# Designing a minibinder against a bacterial nucleotidyl transferase domain protein

The target is a bacterial polymerase nucleotidyl transferase domain-containing protein, possibly a single domain of it, and the binder is a 64-residue minibinder.

Target sequence: MSVDHDTEAAVRRFLALITGRYDIAGAVIYGSRARGTHRPDSDVDVAVLLRGEHKRTLPTTLAMADVAYDVFFDTGIDISPLPVWIDEWEHPETSSNPDLLRNINREGVWLEYGD

Starting design: DRREILERIAELAEELGVPPSDRTQRALERFPPRDLREVLRALEARRDPAAPRIILRALEPFDN

Predicted structure:
């Protein structure tokens, strides 16, 4: 993991808060933090990989953002969550934003889930 | 109807001092009314300015 400890801890806290509602297959940190071009106060972009029945992405994003706000209140770290169902992850051409998924796959830093 | 919801989102963002980014604005302009109502409800749920910043930032990936 190339991400600093405080960032990793905040993301793991976020995941722990949502795992009761979602079947999480994994999490990928992307964007400026994955590229190493971030400022210390930059948002942490997190793709949350989900198993199960594909739901509407926007309401899921908003529900996750509400949890991200609670994590921000406790940690000072902004998480910008993006739910991605495994079927889209494996077949980006079926997504509404295939290029984003390809970029995340190419540049993202996987968070070891379950350790 | 759609236009009215967009205007309310813009008013609330301005009141809270958190103007949407260009990417967020592009996403909002593409959303159907059902999705816009969900965004508005999320913005109305908390009064702390950090909440709308996080909510509006989370919309950026929807800008295409």
């Amino acid at each position: 993991m190339s991400v600093d400890h405080d960032t990793e801890a905040a993301v793991r806290r976020f995941l722990a808060l949502i795992t009761g509602r979602y079947d999480i297959a994994g999490a990928v940190i992307y964007g400026s933090r994955a590229r190493g071009t971030h400022r210390p106060d930059s948002d942490v972009d997190v793709a949350v990989l989900l198993r199960g029945e594909h739901k509407r992405t926007l309401p899921t994003t908003l529900a996750m953002a509400d949890v991200a706000y609670d994590v921000f209140f406790d940690t000072g770290i902004d998480i910008s969550p993006l739910p991605v169902w495994i079927d889209e992850w494996e077949h980006p051409e079926t997504s509404s934003n295939p290029d984003l998924l390809r970029n995340i796959n190419r540049e993202g830093v996987w968070l070891e889930y379950g350790d | 109807d759609r236009r009215e919801i967009l205007e309310r989102i813009a008013e609330l963002a301005e009141e809270l001092g958190v103007p949407p980014s260009d990417r967020t604005q592009r996403a909002l302009e593409r959303f159907p009314p059902r999705d816009l109502r969900e965004v508005l409800r999320a913005l109305e749920a908390r009064r702390d300015p950090a909440a709308p910043r996080i909510i509006l930032r989370a919309l950026e990936p929807f800008d295409n």

The site on the target centres on a helical surface carrying Leu58, Ala65, Ala68, Tyr69 and Phe72. Arg56 lies at one end, while Asp43, Asp45, Asp66, Asp70 and Asp78 supply negative charge. The binder meets this surface with helices 3 and 4 and the neighbouring loops.

All structures, and all judgments of whether binding rises, falls or holds, are computed rather than measured. Each trial makes substitutions in the working design, the best binder found up to that point.

## Trial 1: Ile54 to Met and Arg57 to Ile

Of the working design and this variant, the better predicted binder is the working design. In helix 4, binder Arg57 forms salt bridges with target Asp43 and Asp45, which an uncharged isoleucine cannot replace. Met54 trades target Ala65 for Asp78, and binder Arg46 loses its bridge to target Asp70. Lost charge pairing is a likely cause, although the substitutions are not tested separately.

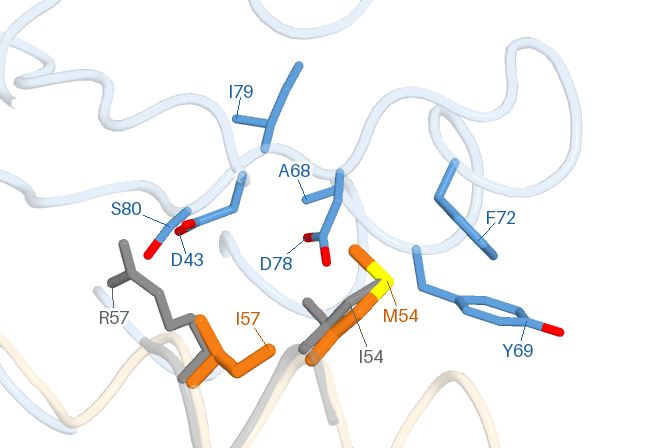
Ile54 to Met and Arg57 to Ile, with old side chains in gray, new ones in orange, and target residues including Asp43, Tyr69 and Asp78 in blue. Dashes in these pictures mark polar contacts in a single prediction; the text counts only contacts that most of the models share.

## Trial 2: Asp48 to Glu and Ile54 to Met

The computed verdict on this pair is detrimental. Binder Asp48, in the loop before helix 4, hydrogen-bonds to target Tyr69 and rests against it, whereas the longer glutamate only grazes it. Met54 behaves as before. Keeping a charge does not guarantee keeping a contact, and the shorter acid may fit this loop better.

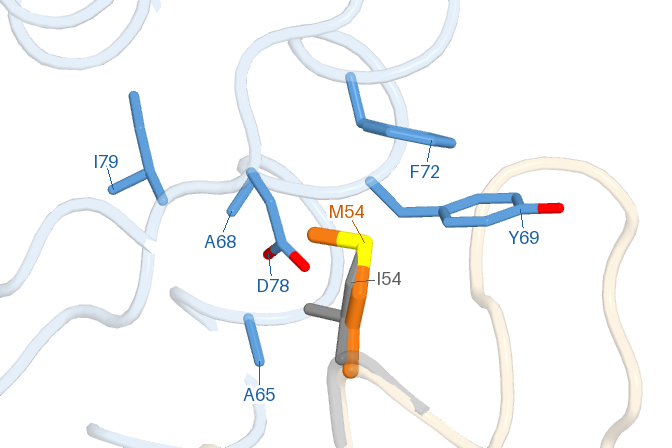
Ile54 to Met beside target Ala65, Ala68, Tyr69, Phe72 and Asp78.

## Trial 3: Arg30 to Gln and Ile54 to Met

The predicted effect on binding is neutral, so the working design stays. Binder position 30, in helix 2, makes no lasting contact with either side chain. Met54 keeps the packing against target Ala68, Tyr69 and Phe72, while binder Ala50 and Asn64 stop packing against target Tyr69 and Asn97, respectively. Methionine appears tolerable here, which suggests that its partners caused the earlier losses.

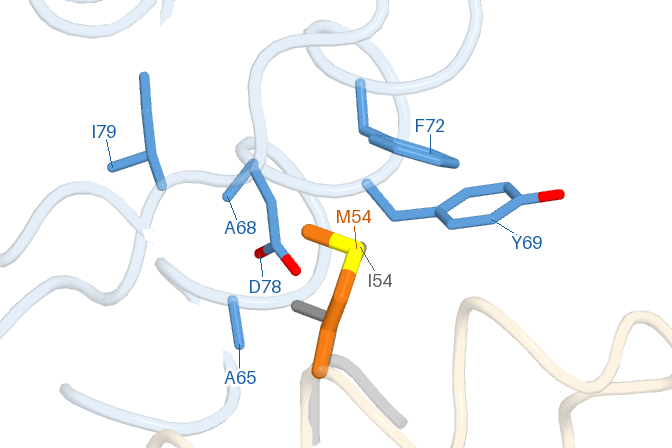
Ile54 to Met among target Ala68, Tyr69, Phe72, Asp78 and Ile79.

## Trial 4: Asp48 to Glu and Arg57 to Gln

These substitutions reduce predicted affinity for the target. This time binder Glu48 keeps the hydrogen bond to target Tyr69, though not the packing. Gln57 hydrogen-bonds to target Asp78 but gives up the bridges to Asp43 and Asp45. A neutral polar group seems a poor replacement for a positive charge beside these acids, though Glu48 may share the blame.

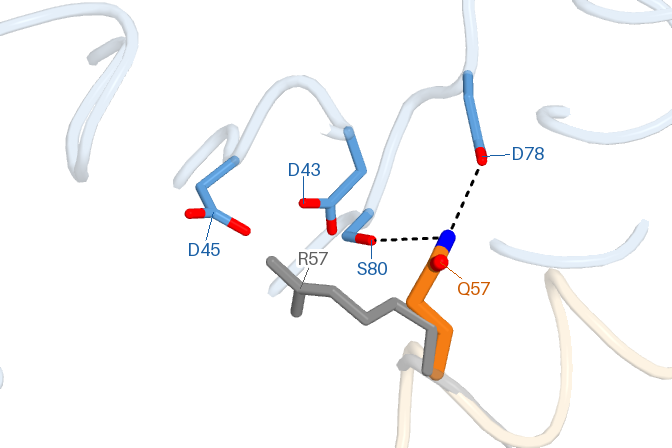
Arg57 to Gln near target Asp43, Asp45, Asp78 and Ser80.

## Trial 5: Arg34 to Gln and Phe62 to Tyr

In the modelled complex, this is an affinity-neutral change, and it is not kept. Gln34, in binder helix 3, still lies against target Arg56 and removes a close approach of positive charges. In the binder's terminal loop, Tyr62 gains a hydrogen bond to target Thr61 and exchanges Leu58 for Leu82. The apparent gains may be small, or offset by the lost packing.

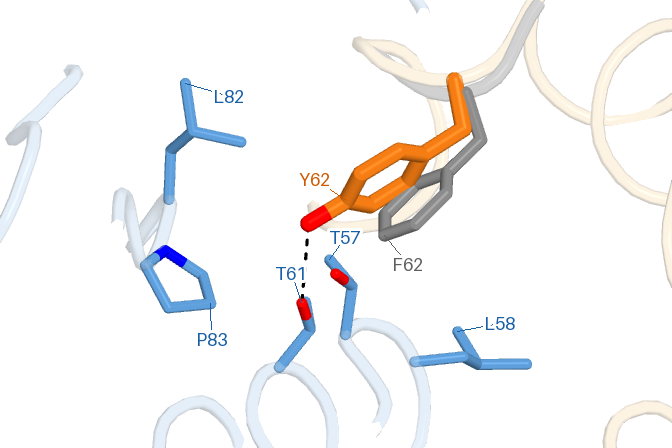
Phe62 to Tyr with target Thr57, Leu58, Thr61 and Leu82.

## Trial 6: Glu38 to Asp and Ile54 to Val

Between this variant and the working design, the prediction favors the working design. Both side chains become shorter. Binder Asp38 keeps the bridge to target Arg56 but leaves Pro59, and Val54 no longer reaches target Ala65 or Phe72. Nearby, binder Arg53 loses target Asp78, and binder Arg57 switches from Asp43 to Asp78. Reduced packing and disturbed charge pairing plausibly both contribute.

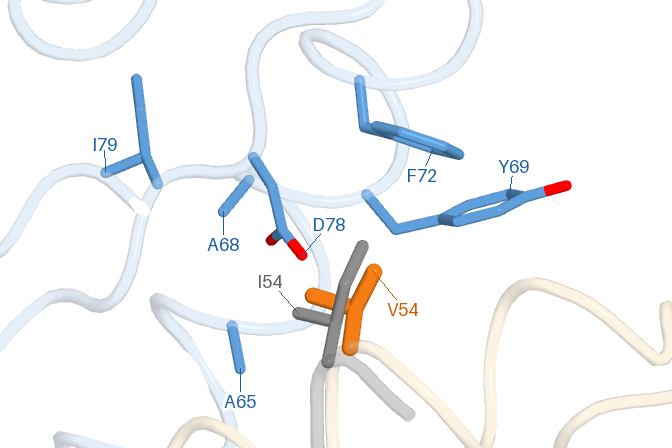
Ile54 to Val facing target Ala65, Ala68, Tyr69 and Phe72.

## Trial 7: Ala10 to Tyr and Pro33 to Glu

The computed verdict is beneficial, and this variant becomes the working design. Neither position 10 in helix 1 nor position 33 in helix 3 touches the target consistently, before or after. Elsewhere, binder Val39 now packs against target Leu58. An indirect effect on how helix 3 sits is possible, but the substituted residues have no contacts that explain the gain.

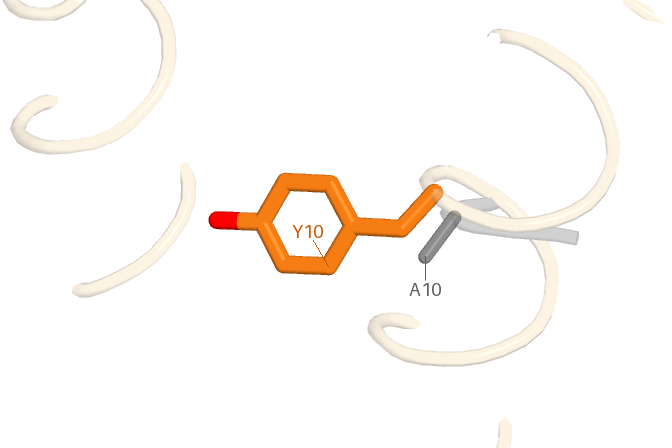
Ala10 to Tyr, with no target residue near enough to be drawn.

## Trial 8: Glu38 to Asp and Pro61 to Ile

The effect on predicted binding is strongly negative. Binder Asp38 again retains the bridge to target Arg56. In the terminal loop, Ile61 still touches target Leu82, but the backbone hydrogen bond to target Asn97 disappears, as does the packing of binder Asn64 against that residue. Proline restricts backbone motion and may hold this loop in position, although a cost from Asp38 cannot be excluded.

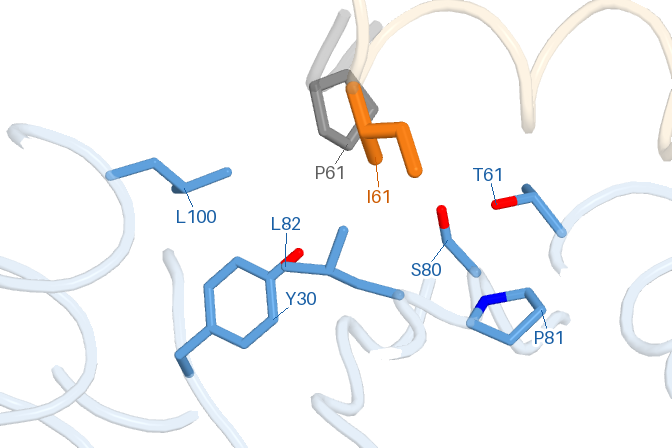
Pro61 to Ile near target Tyr30, Pro81, Leu82 and Leu100.

## Trial 9: Asp35 to Gln and Ala51 to Lys

These substitutions are predicted to reduce affinity sharply. Gln35, in binder helix 3, stays against target Leu58 but cannot form the salt bridge to Arg56. Lys51, in helix 4, gains a bridge to target Asp66 while binder Arg46 loses its own, so the new pair may merely displace an old one. Binder Val39 also leaves target Leu58, and binder Arg57 loses target Asp45.

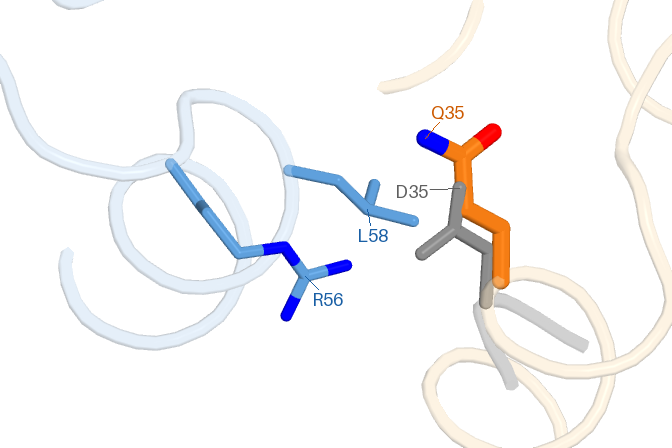
Asp35 to Gln beside target Arg56 and Leu58.

## Trial 10: Arg53 to Val and Arg57 to Ala

For the modelled complex, this is a strongly affinity-reducing change. These helix 4 arginines pair with target acids, Arg53 with Asp78 and Arg57 with Asp43 and Asp45. Valine and alanine are short and uncharged, and hardly reach the surface. Together with trials 1 and 4, this suggests that the acidic patch needs long, positive side chains opposite it.

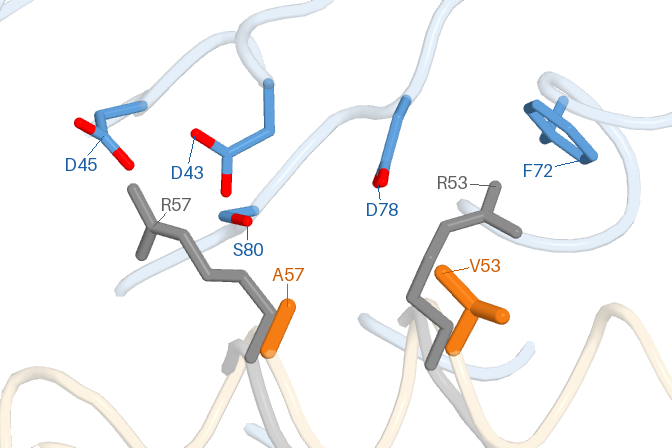
Arg53 to Val and Arg57 to Ala opposite target Asp43, Asp45 and Asp78.

## Trial 11: Asp35 to Glu and Phe62 to Leu

Of the two designs, the better predicted binder is the variant, and both substitutions are carried forward. Binder Glu35 preserves the bridge to target Arg56 and the packing against Leu58. Binder Leu62 only brushes target Thr57, Leu58, Thr61 and Leu82, making looser contact than phenylalanine did. The contacts do not account for the improvement, and neither substitution can be credited alone.

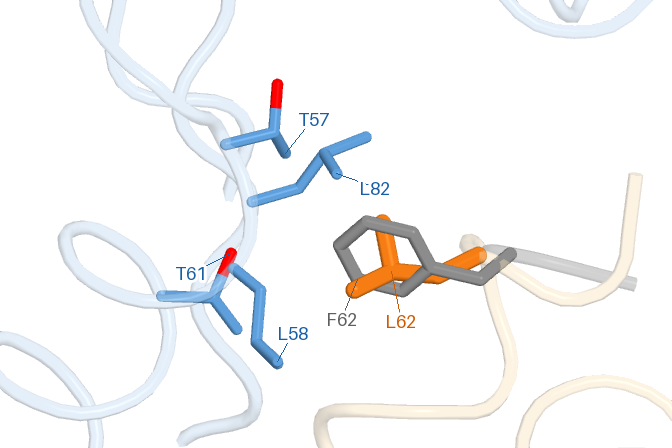
Phe62 to Leu with target Thr57, Leu58, Thr61 and Leu82.

## Trial 12: Phe31 to Ile and Ile55 to Tyr

The computed verdict is severely detrimental. Ile31, in a binder loop, maintains contact with target Leu58. In helix 4, Ile55 lightly touches target Leu62 and Ala65, whereas tyrosine presses against Ala65 and hydrogen-bonds to Asp66. The binder shifts, and its Arg34, Val39 and Ala42 lose their packing against target Arg56, Leu58 and Leu62, respectively. The larger ring may gain its contacts by levering helix 3 away.

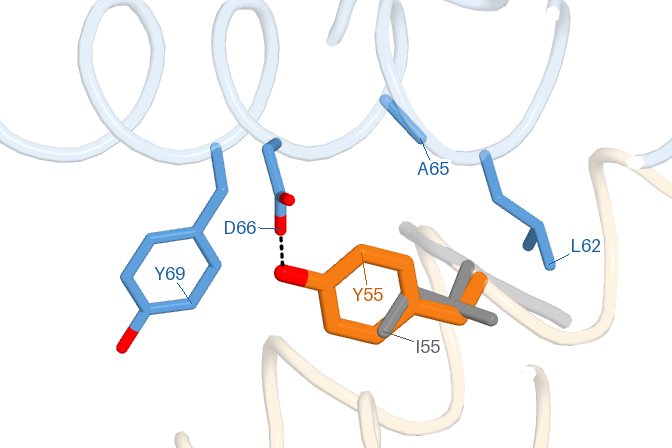
Ile55 to Tyr beside target Leu62, Ala65, Asp66 and Tyr69.

## Trial 13: Glu35 to Met and Ile55 to Lys

The expected effect on binding is strongly negative. The variant cannot be placed reliably on the target, so its contacts are unknown. Methionine removes the binder charge that pairs with target Arg56, and lysine introduces a charge near the nonpolar target residues Leu62 and Ala65. Either could be costly.

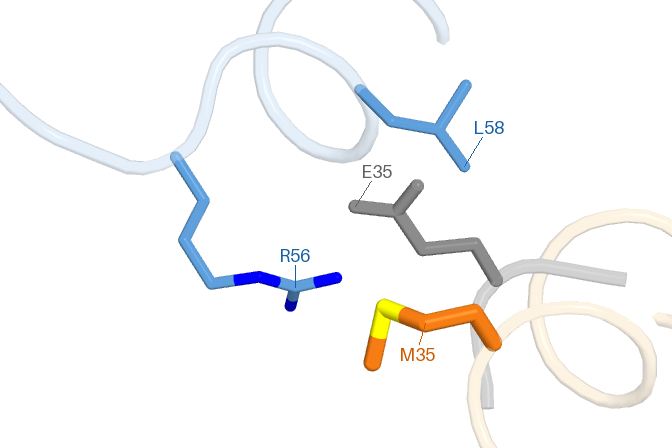
Glu35 to Met, overlaid on the working design's pose, with target Arg56 and Leu58.

## Trial 14: Ala50 to Phe and Ile55 to Val

These helix 4 substitutions greatly reduce predicted affinity. Phe50 touches target Tyr69 and Phe72, as alanine already does, and Val55 loses the light contact with target Ala65. Binder Arg57 swaps target Asp45 for Asp78, while binder Leu62 settles against target Leu58. Crowding at position 50 or looser packing at 55 is possible, but these modest contact changes leave the size of the loss unexplained.

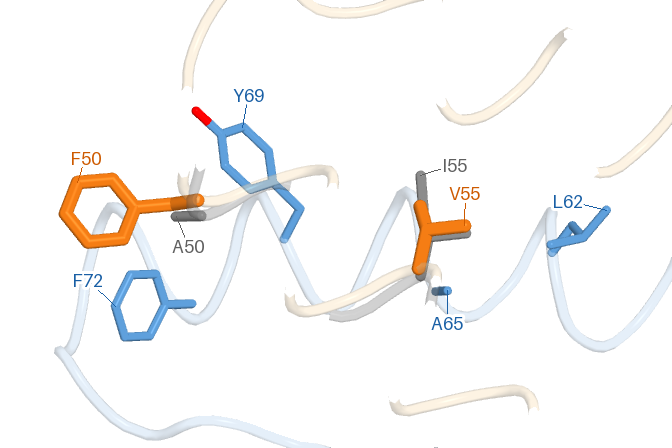
Ala50 to Phe and Ile55 to Val along target Leu62, Ala65, Tyr69 and Phe72.

## Trial 15: Phe31 to His and Ile54 to Pro

This is predicted to be a strongly affinity-reducing change, and no dependable bound arrangement emerges. In the working design, Phe31 covers target Leu58 and Ile54 sits among target Ala65, Ala68, Tyr69 and Phe72. Histidine is more polar than phenylalanine, and proline lacks the backbone hydrogen-bond donor that a helix uses. The pair may therefore weaken a nonpolar contact and distort helix 4.

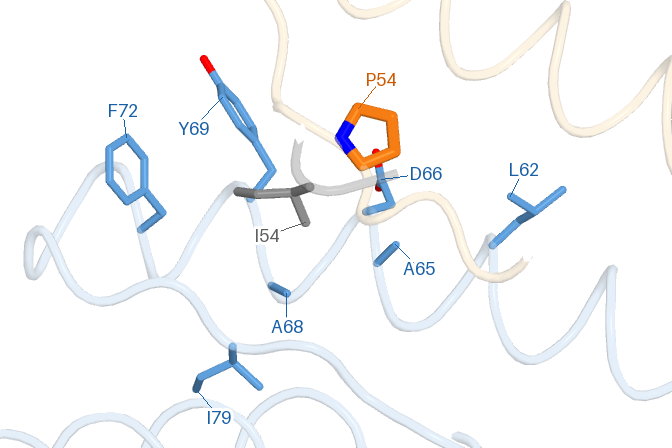
Ile54 to Pro, overlaid on the working design's pose, with target Ala65, Ala68, Tyr69 and Phe72.

## Trial 16: Leu59 to Gln and Leu62 to Ala

Of the two designs, the working design is by far the better predicted binder. The variant's position on the target is uncertain. Before substitution, both binder leucines touch the target only lightly, around Leu58. Leu59, in helix 4, may also support the binder's own fold, so light contact need not mean that a hydrophobic residue is dispensable.

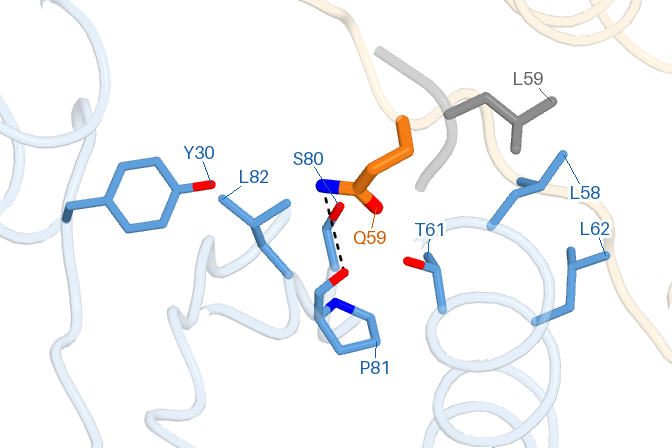
Leu59 to Gln with target Leu58, Thr61, Leu62 and Leu82.

## Trial 17: Arg34 to Trp and Ile54 to Trp

The computed verdict is heavily detrimental, with no trustworthy model of the complex. Binder Arg34 lies against target Arg56, and trial 5 suggests that its charge is not essential. Binder Ile54 fits closely against the target helix. Excess bulk at either position is a reasonable explanation, though there are no new contacts to confirm it.

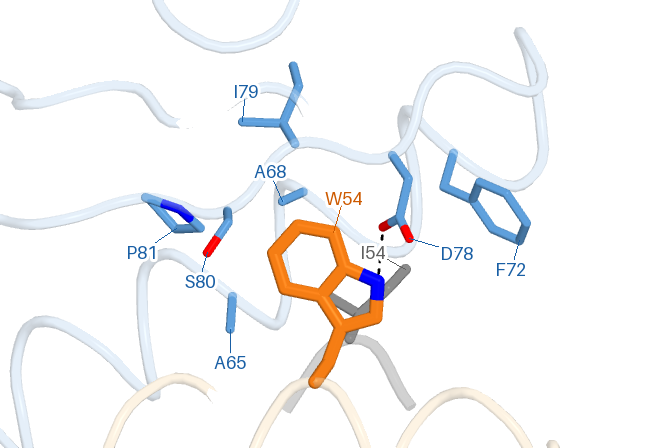
Ile54 to Trp near target Ala65, Ala68, Phe72 and Asp78.

## Trial 18: Ile54 to Met and Leu62 to Met

The predicted effect on binding is positive, and both substitutions are kept. Met54 again holds target Ala68, Tyr69 and Phe72 while exchanging Ala65 for Asp78. Binder Met62 packs against target Thr57 and Leu58, which leucine only brushed. Because earlier pairs containing Met54 brought no gain, the flexible Met62 is a plausible contributor, but the surrounding sequence has changed and neither substitution is isolated.

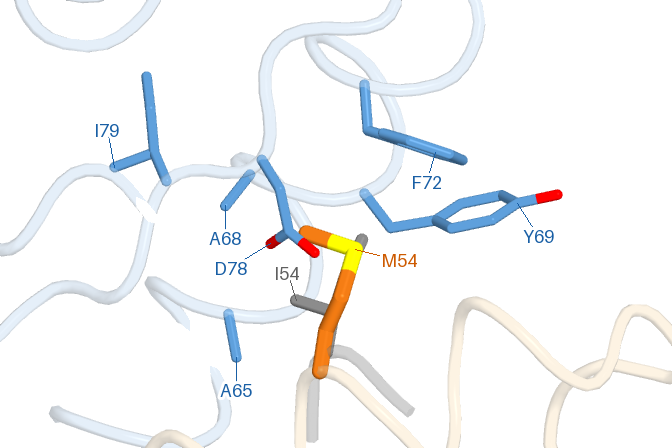
Ile54 to Met with target Ala65, Ala68, Tyr69, Phe72 and Asp78.

## The final design

The best design overall comes from trial 18 and is predicted to bind far better than the starting design. It carries Ala10 to Tyr, Pro33 to Glu, Asp35 to Glu, Ile54 to Met and Phe62 to Met, the last by way of leucine.

Final sequence: DRREILERIYELAEELGVPPSDRTQRALERFPERELREVLRALEARRDPAAPRMILRALEPMDN

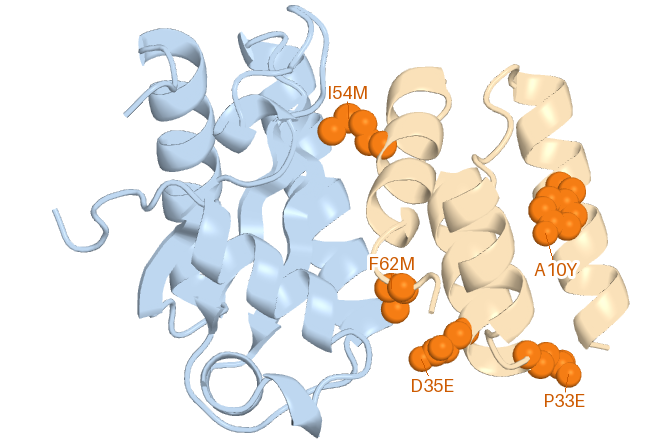
The whole final complex, with the target in pale blue, the binder in pale orange, and side chains that differ from the start as orange spheres.

## What this target wants from a binder

The predictions favor a nonpolar centre flanked by complementary charges, although paired substitutions make each positional preference an inference. At the centre, isoleucine or methionine at binder position 54 covers target Ala68, Tyr69 and Phe72. Small residues at binder positions 50 and 51 sit alongside, and binder Asp48 hydrogen-bonds to target Tyr69.

Around this centre, the favored designs keep binder Arg46, Arg53 and Arg57 opposite the target's aspartates, and acids at positions 35 and 38, both glutamate in the final design, opposite target Arg56. Binder Phe31, Val39 and Met62 provide nonpolar cover for target Leu58, while binder Pro61 and Asn64 link the terminal loop to target Asn97.

The predictions disfavor variants that neutralize binder positions 35, 53 or 57, replace Pro61 or Ile55, enlarge positions 50 or 51, or strip hydrophobic bulk from 59 and 62. Those with valine, proline or tryptophan at position 54 also fare worse. A new hydrogen bond or salt bridge is no assurance of better predicted binding when established contacts are lost with it.